Interviewer: The target is an ABM domain-containing protein from Mycoplasmatota: MIFAKATLYQVKEEKLKGFVDYMFILTKKTRMLSNNLSFEYGFNGKDIILFERWTSLQEYENHIKTQEYSKELSTLKKMSRGVVVLYSMDTLS

The starting binder is a nanobody, numbered sequentially along its chain: QVQLVESGGGLVQVGGSLRLSCVVSGSYSSVSILGWYRQAPGKRREMVADITSGGITDYAGSVKGRFTISRDNAKKTSYLQMNNVKPEDTGVYYCRLEGDGVYWGQGTQVTVSS

The two are predicted to dock like this:
């Protein structure tokens, strides 16, 4: 089953420019992974919503446990006053 | 109220150079992504280059090394420097802004002649 997740990043106002620069680079890197089906973000006011689709939940979990990706997730969180998971699910079709 | 106006299009010979400009007017977020897209007859509109307000760039593989995107945040302008142009670069070039919304210019024609 394809795994789908959306995350709202409530980005600190003074960090927004850097967050968008960082996310731009992270998007390019992530889309190169064979198990990533989509990795897209957009503005929601001054906040950022990230949409991801992966070949499976297991592949997503394997990815986020890598040291490199853990550092990238930590960086996004530090630039944010809050991080909210909007949905996290296996897709039924 | 956001408007994008492209300029600098025209006829250019194969191997030549051309510089496109896009002036953005109206009220929009200072944190934004400016881009250039193009559409050849009978083809889909495709990304050519993007640039963040922090200056981070990305290019389509077909133009990398030949085209350069830049922006002047104070002038609210993006530029596309097209060098060593090829017949495949012929098309209508559109400026795109992504911030609080997505905005497109009207397009400027680039024609590469041999």
């Amino acid at each position: 089953m394809i795994f789908a997740k959306a995350t709202l990043y409530q980005v600190k106002e003074e960090k927004l420019k850097g967050f968008v620069d960082y996310m731009f680079i992270l998007t390019k890197k992530t889309r190169m992974l064979s198990n990533n089906l989509s990795f897209e973000y957009g503005f929601n006011g001054k906040d950022i919503i990230l949409f991801e689709r992966w070949t499976s939940l297991q592949e997503y979990e394997n990815h986020i446990k890598t040291q490199e990706y853990s550092k990238e997730l930590s960086t996004l969180k530090k630039m944010s006053r809050g991080v909210v998971v909007l949905y996290s699910m296996d897709t039924l079709s | 109220q956001v408007q994008l106006v492209e300029s600098g299009g025209g006829l250019v010979q194969v191997g030549g150079s051309l510089r496109l400009s896009c002036v953005v007017s109206g009220s929009y977020s200072s944190v934004s992504i400016l881009g250039w897209y193009r559409q050849a007859p009978g083809k889909r509109r495709e990304m050519v280059a993007d640039i963040t307000s922090g200056g981070i760039t990305d290019y389509a593989g077909s133009v990398k090394g030949r085209f350069t995107i830049s922006r002047d945040n104070a002038k609210k302008t993006s530029y596309l420097q097209m060098n060593n142009v090829k017949p495949e670069d012929t098309g209508v070039y559109y400026c795109r802004l992504e911030g609080d919304g997505v905005y497109w210019g009207q397009g400027t024609q680039v024609t590469v002649s041999s």

How does it sit?

Designer: Every structure and every effect of a substitution here is computed, not measured. The binder lies against a target helix and a neighbouring strand. In its CDR1 loop, Val31 touches the target's Leu16, Lys17, Val20 and Phe43, while Ile33 meets Val20, Phe24 and Tyr41. In CDR2, Asp50, Thr52, Ile56 and Asp58 surround the target's Phe24. Thr52 also hydrogen-bonds to Asp21, and Asp58 forms a salt bridge with Lys28. From CDR3, Glu98 rests on the target's Phe43.

Interviewer: Could G54N, I56S and D58P cost the binder some of its predicted grip?

Designer: Yes, the modelled grip loosens greatly, and no reliable pose emerges. In the parent sequence, our best so far, Ile56 covers the target's Asp21, Phe24 and Ile25. Serine offers less nonpolar surface, and proline cannot pair with Lys28 as Asp58 does. Either change, or replacing Gly54, could be responsible.

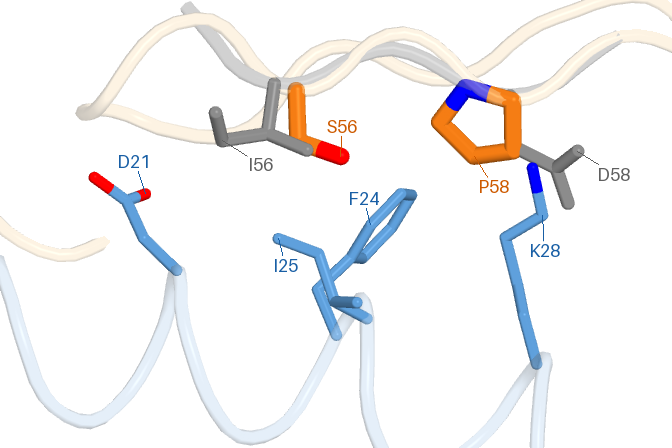
I56S and D58P overlaid on the parent pose near target Asp21, Phe24, Ile25 and Lys28, with old side chains gray, new ones orange and target residues blue. Only one of the repeated predictions is pictured each time, with dashes for its possible hydrogen bonds; the text follows the consensus of the predictions, so the two can differ.

Interviewer: Is predicted binding preserved with G54V and D58E?

Designer: No, it's sharply reduced, with no dependable placement. Glutamate keeps the charge that pairs with the target's Lys28, though with a longer reach. Gly54 only grazes Lys17 and Asp21, but glycine allows backbone turns that valine resists, so the loop's shape may suffer.

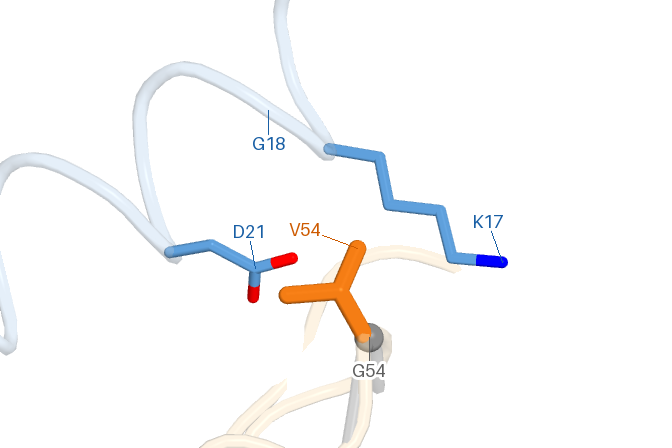
G54V overlaid on the parent pose beside target Lys17, Gly18 and Asp21.

Interviewer: Is the binder expected to bind better with I56V alone?

Designer: No, about the same. Valine is one carbon smaller yet still reaches the target's Asp21, Phe24 and Ile25, so that carbon seems dispensable. The parent sequence stays as it is.

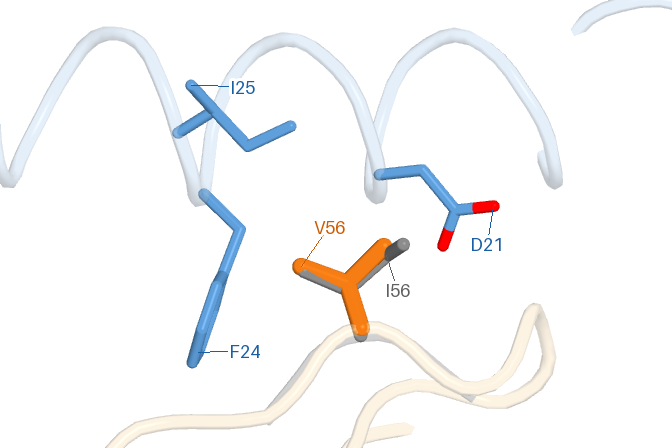
I56V beside target Asp21, Phe24 and Ile25.

Interviewer: Any predicted binding penalty from T52Q, S53Q and D58M?

Designer: Yes, a heavy one, and the pose becomes uncertain. Glutamine may be too long to reproduce Thr52's hydrogen bond to the target's Asp21, and methionine gives up the salt bridge to Lys28. Ser53, which only brushes Lys17, grows too, so the blame can't be assigned.

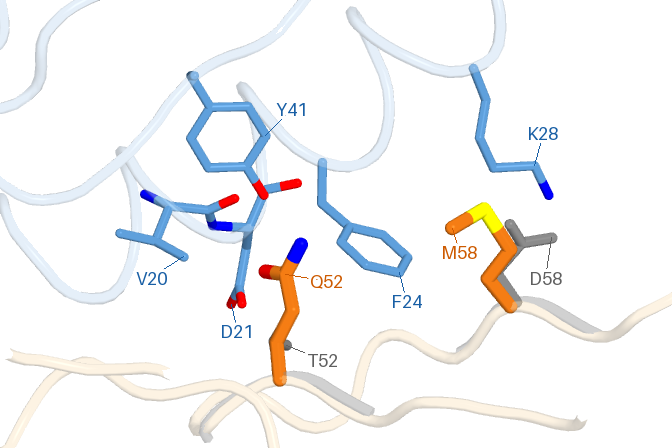
D58M and T52Q overlaid on the parent pose near target Asp21, Phe24 and Lys28.

Interviewer: Could G54P, T57Y and D58E weaken the modelled grip?

Designer: Yes, drastically, leaving no trustworthy pose. Proline restricts the backbone at 54, tyrosine adds bulk where Thr57 skims the target's Phe24 and Lys28, and glutamate lengthens Lys28's partner. Any of these might unsettle CDR2.

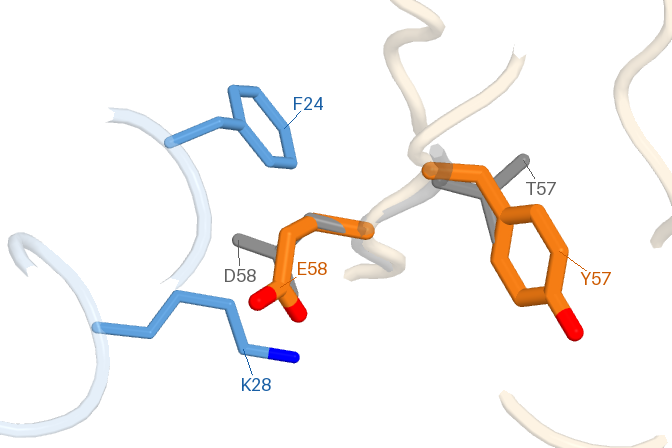
D58E and T57Y overlaid on the parent pose near target Phe24 and Lys28.

Interviewer: Is predicted binding preserved with I56V and D58W?

Designer: Preserved and improved, so this mutant becomes the parent sequence. Trp58 keeps contact with the target's Phe24 and Lys28 and extends to Ile25 and Met32. The binder's Asp50 takes over the salt bridge to Lys28, and Thr52 settles against Asp21, though Ile33 loses Val20 and Glu98 slips off Phe43. Since I56V alone changes little, the gain probably comes from tryptophan's broad ring covering this largely nonpolar patch.

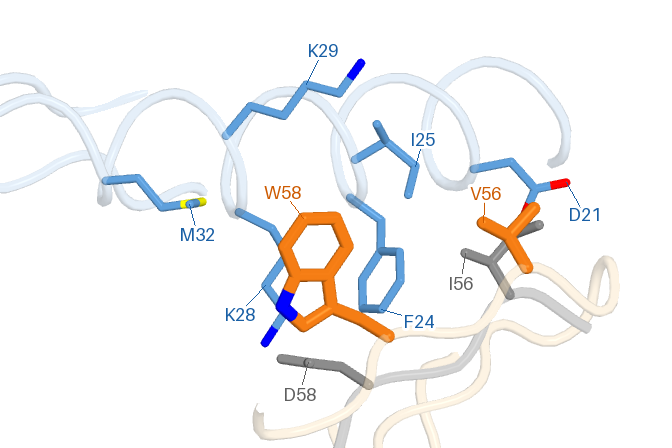
D58W and I56V near target Asp21, Phe24, Ile25, Lys28 and Met32.

Interviewer: Is the binder expected to bind better with T52K and V56D?

Designer: No, far worse, with no convincing pose. Lysine could in principle pair with the target's Asp21, but it is much longer than Thr52, which fits against Asp21 and Phe24. Asp56 would put a negative charge beside Asp21 and against nonpolar Phe24 and Ile25.

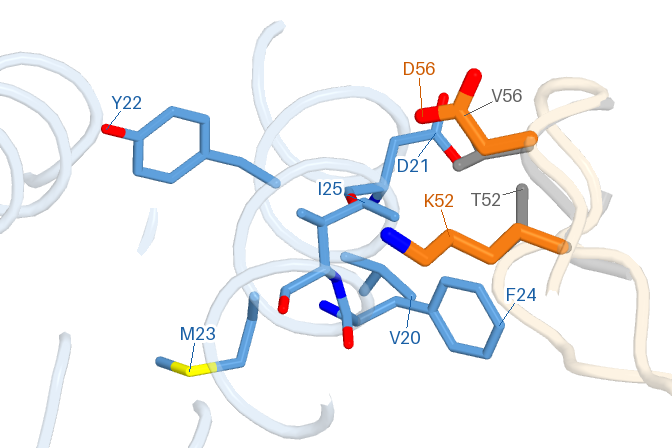
T52K and V56D overlaid on the parent pose near target Asp21, Phe24 and Ile25.

Interviewer: Any predicted penalty from V31F, V56S and W58D?

Designer: Yes, a large one, and the binder has no clear placement. Restoring Asp58 removes the ring that reaches the target's Met32, and serine reduces the nonpolar cover at 56. Phenylalanine may also crowd Val31's niche among Leu16, Lys17, Val20 and Phe43.

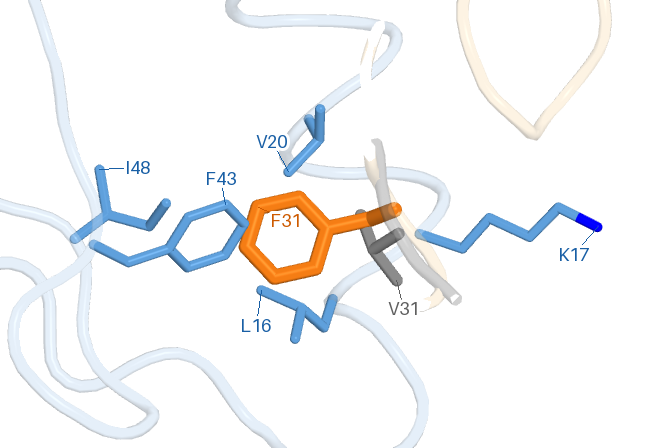
V31F overlaid on the parent pose near target Leu16, Lys17, Val20 and Phe43.

Interviewer: Could S53T by itself cost some predicted grip?

Designer: Yes, the modelled grip loosens severely, and no reliable pose remains. Ser53 makes only glancing contact with the target's Lys17, and threonine adds just a methyl group. The contacts don't explain so large an effect.

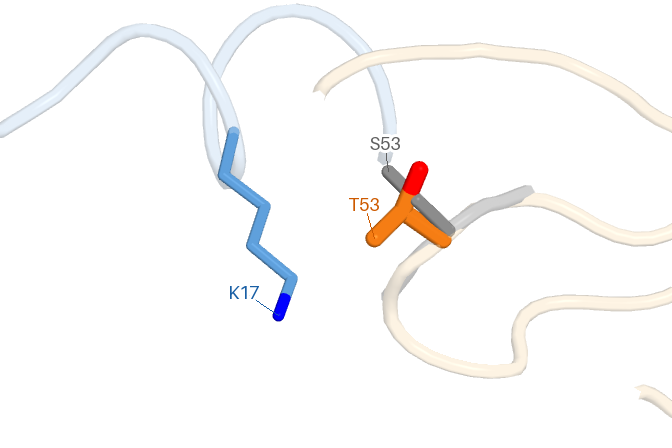
S53T overlaid on the parent pose beside target Lys17.

Interviewer: Is predicted binding preserved with I33D and E98W?

Designer: No, it's greatly reduced, and the pose is unresolved. Aspartate puts a charge where Ile33 lies against the target's Phe24, plausibly a poor exchange. Tryptophan also adds considerable bulk where Glu98 just brushes Tyr41.

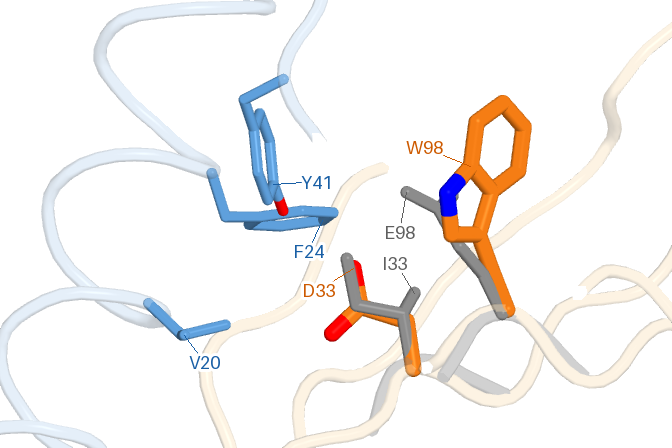
E98W and I33D overlaid on the parent pose near target Val20, Phe24 and Tyr41.

Interviewer: Is the binder expected to bind better with D50E, S53T and D100Y?

Designer: Yes, better, and all three enter the parent sequence. Glu50 keeps both the contact with the target's Phe24 and the salt bridge to Lys28, while Thr53 now rests against Lys17. Position 100 has no consistent contact before or after. The binder's Ile33 regains Val20, and Val31 loses Phe43. No single substitution can take the credit, but since S53T alone fares badly, its effect seems to depend on its companions.

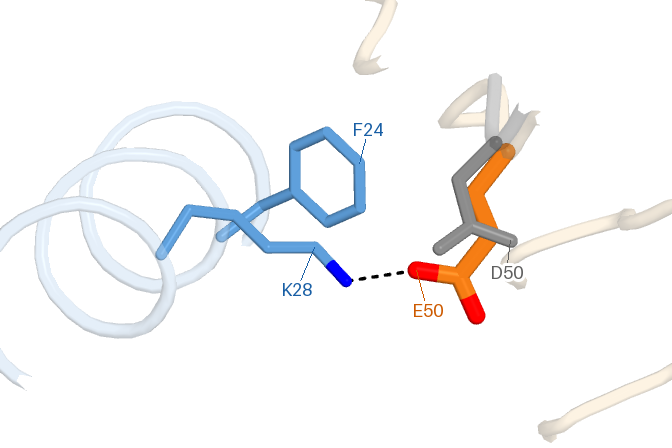
D50E beside target Phe24 and Lys28.

Interviewer: Any predicted binding penalty from E98K?

Designer: None; it's a bonus, and Lys98 joins the parent sequence. Glu98 only grazes the target's Tyr41 and Phe43, lysine makes no steady contact, and Ile33 loses Val20 again. In this mutant the binder's Tyr100 lies against Phe43, so the charge reversal may help CDR3 settle, but the contacts leave the cause unclear.

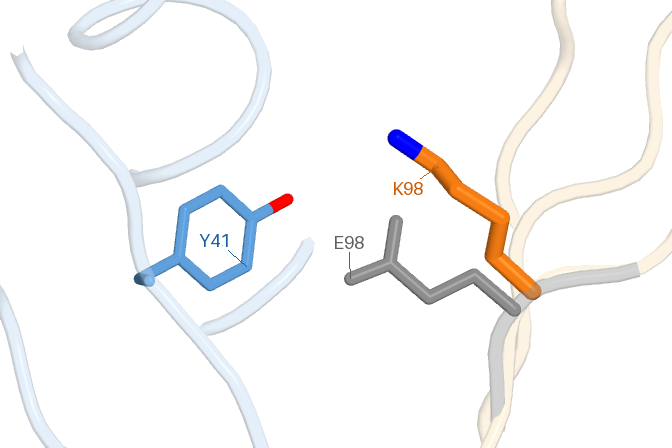
E98K near target Tyr41.

Interviewer: Could I33H, E50Y and Y100A loosen the modelled grip?

Designer: Yes, considerably, with no credible pose. Histidine brings polarity against the target's Phe24, tyrosine at 50 cannot form the salt bridge to Lys28, and alanine removes the ring touching Phe43. Each could contribute.

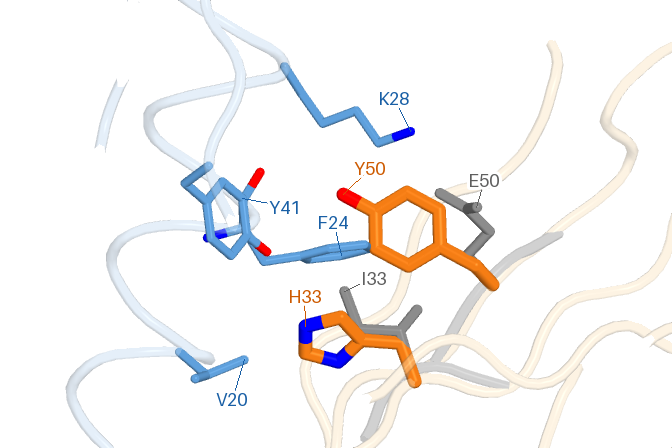
E50Y and I33H overlaid on the parent pose near target Val20, Phe24, Lys28 and Tyr41.

Interviewer: Is predicted binding preserved with G54I and Y100I?

Designer: No, it falls steeply, and the placement is uncertain. Isoleucine at 54 adds a branched side chain close to the target's Lys17 and Asp21. At 100 it stays hydrophobic but lacks tyrosine's flat face for meeting Phe43.

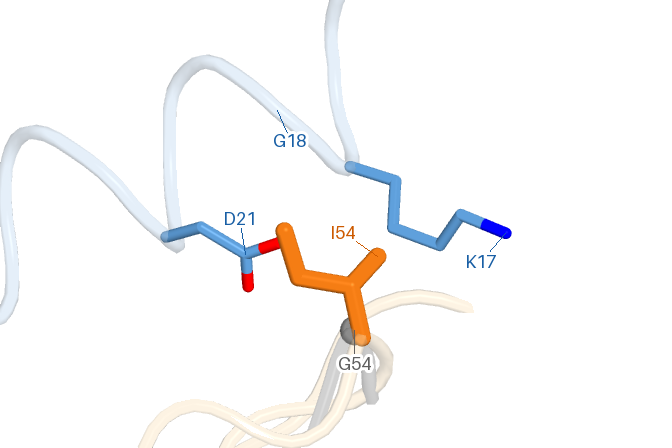
G54I overlaid on the parent pose beside target Lys17, Gly18 and Asp21.

Interviewer: Is the binder expected to bind better with G54L and Y100N?

Designer: No, much worse, again without a dependable pose. Asparagine trades the ring on the target's Phe43 for a small polar group, and leucine may crowd or strain the turn at 54. Every mutant replacing Gly54 so far fares badly, though always with other substitutions present.

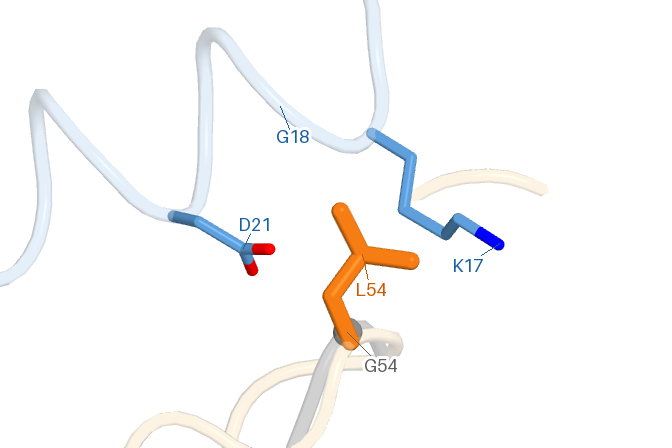
G54L overlaid on the parent pose beside target Lys17, Gly18 and Asp21.

Interviewer: Any predicted penalty from G54V, T57D and W58L?

Designer: Yes, a severe one, with no pose to trust. Leucine probably cannot span the target's Phe24, Ile25, Lys28 and Met32 as Trp58 does. Aspartate adds charge where Thr57 skims Phe24 and Ile25, and Gly54 is lost as well.

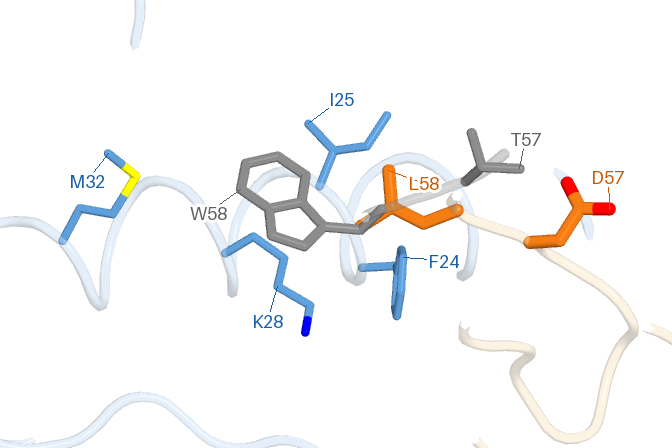
W58L and T57D near target Phe24, Ile25, Lys28 and Met32.

Interviewer: Could S29R, I33D and T52V cost some predicted grip?

Designer: Yes, a great deal, and no clear pose appears. Valine matches Thr52's shape but lacks the hydroxyl for hydrogen-bonding to the target's Asp21. Asp33 again sets a charge by Phe24, and arginine is a big replacement for Ser29, which only brushes Phe43.

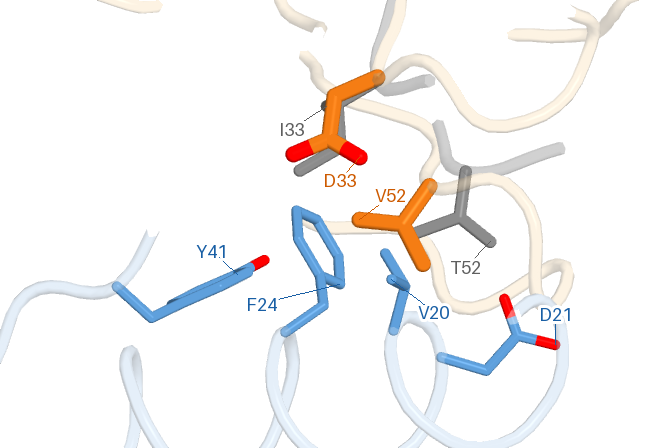
T52V and I33D overlaid on the parent pose near target Val20, Asp21, Phe24 and Tyr41.

Interviewer: Is predicted binding preserved with E50R?

Designer: No, it's sharply reduced, although the binder still finds a pose. Arg50 touches the target's Phe24, but the salt bridge to Lys28 is gone, and Trp58 loses Met32. Two positive charges now sit close together, so this single substitution suggests that Lys28 wants an acidic partner.

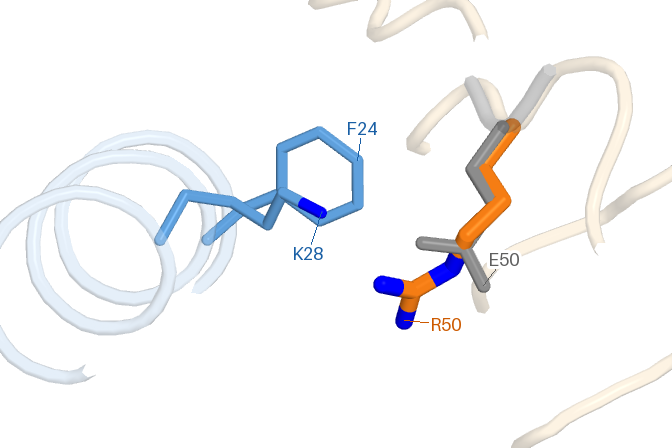
E50R beside target Phe24 and Lys28.

Interviewer: Is the binder expected to bind better with E50L, V56T and T57L?

Designer: No, far worse, with no reliable placement. Leucine at 50 removes the charge paired with the target's Lys28. Threonine brings a hydroxyl into Val56's contact with Phe24 and Ile25, and Leu57 enlarges a marginal residue. Their effects can't be separated.

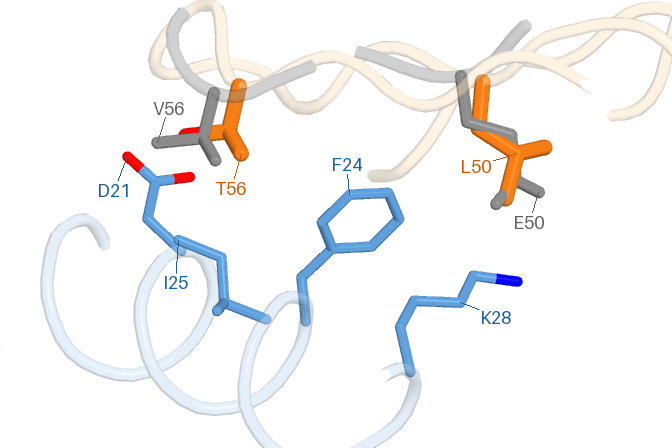
V56T and E50L overlaid on the parent pose near target Asp21, Phe24, Ile25 and Lys28.

Interviewer: Which design comes out best overall?

Designer: The one carrying D50E, S53T, I56V, D58W, E98K and D100Y: QVQLVESGGGLVQVGGSLRLSCVVSGSYSSVSILGWYRQAPGKRREMVAEITTGGVTWYAGSVKGRFTISRDNAKKTSYLQMNNVKPEDTGVYYCRLKGYGVYWGQGTQVTVSS

Its predicted binding is far better than the starting design's, though the modelled interface is only moderately certain.

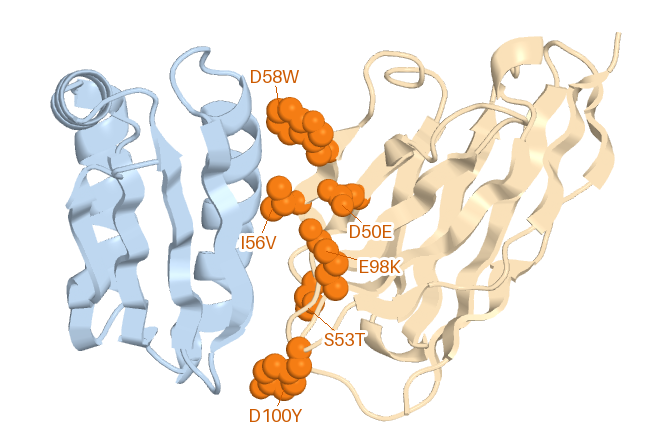
The final complex, with the target pale blue, the binder pale orange and side chains that differ from the start as orange spheres.

Interviewer: What does this target want from a binder?

Designer: The predictions favor surrounding the target's Phe24, with compact nonpolar residues at binder positions 33 and 56 and a tryptophan at 58 that reaches Ile25 and Met32. They favor polar anchors on either side: an acid at 50 for the target's Lys28, and Thr52 for its Asp21. At the edges, the binder's Val31 covers Leu16, Lys17 and Val20, and its Tyr100 meets Phe43. Lysine is preferred to glutamate at 98 despite making no steady contact, while Thr53, against the target's Lys17, is favored only in combination.

The clearest thing to avoid is a positive charge at 50. The predictions also lean against replacing Gly54 or Thr52, putting polar groups at 33 or 56, and shrinking the rings at 58 and 100, though those warnings rest on mutants with several substitutions at once.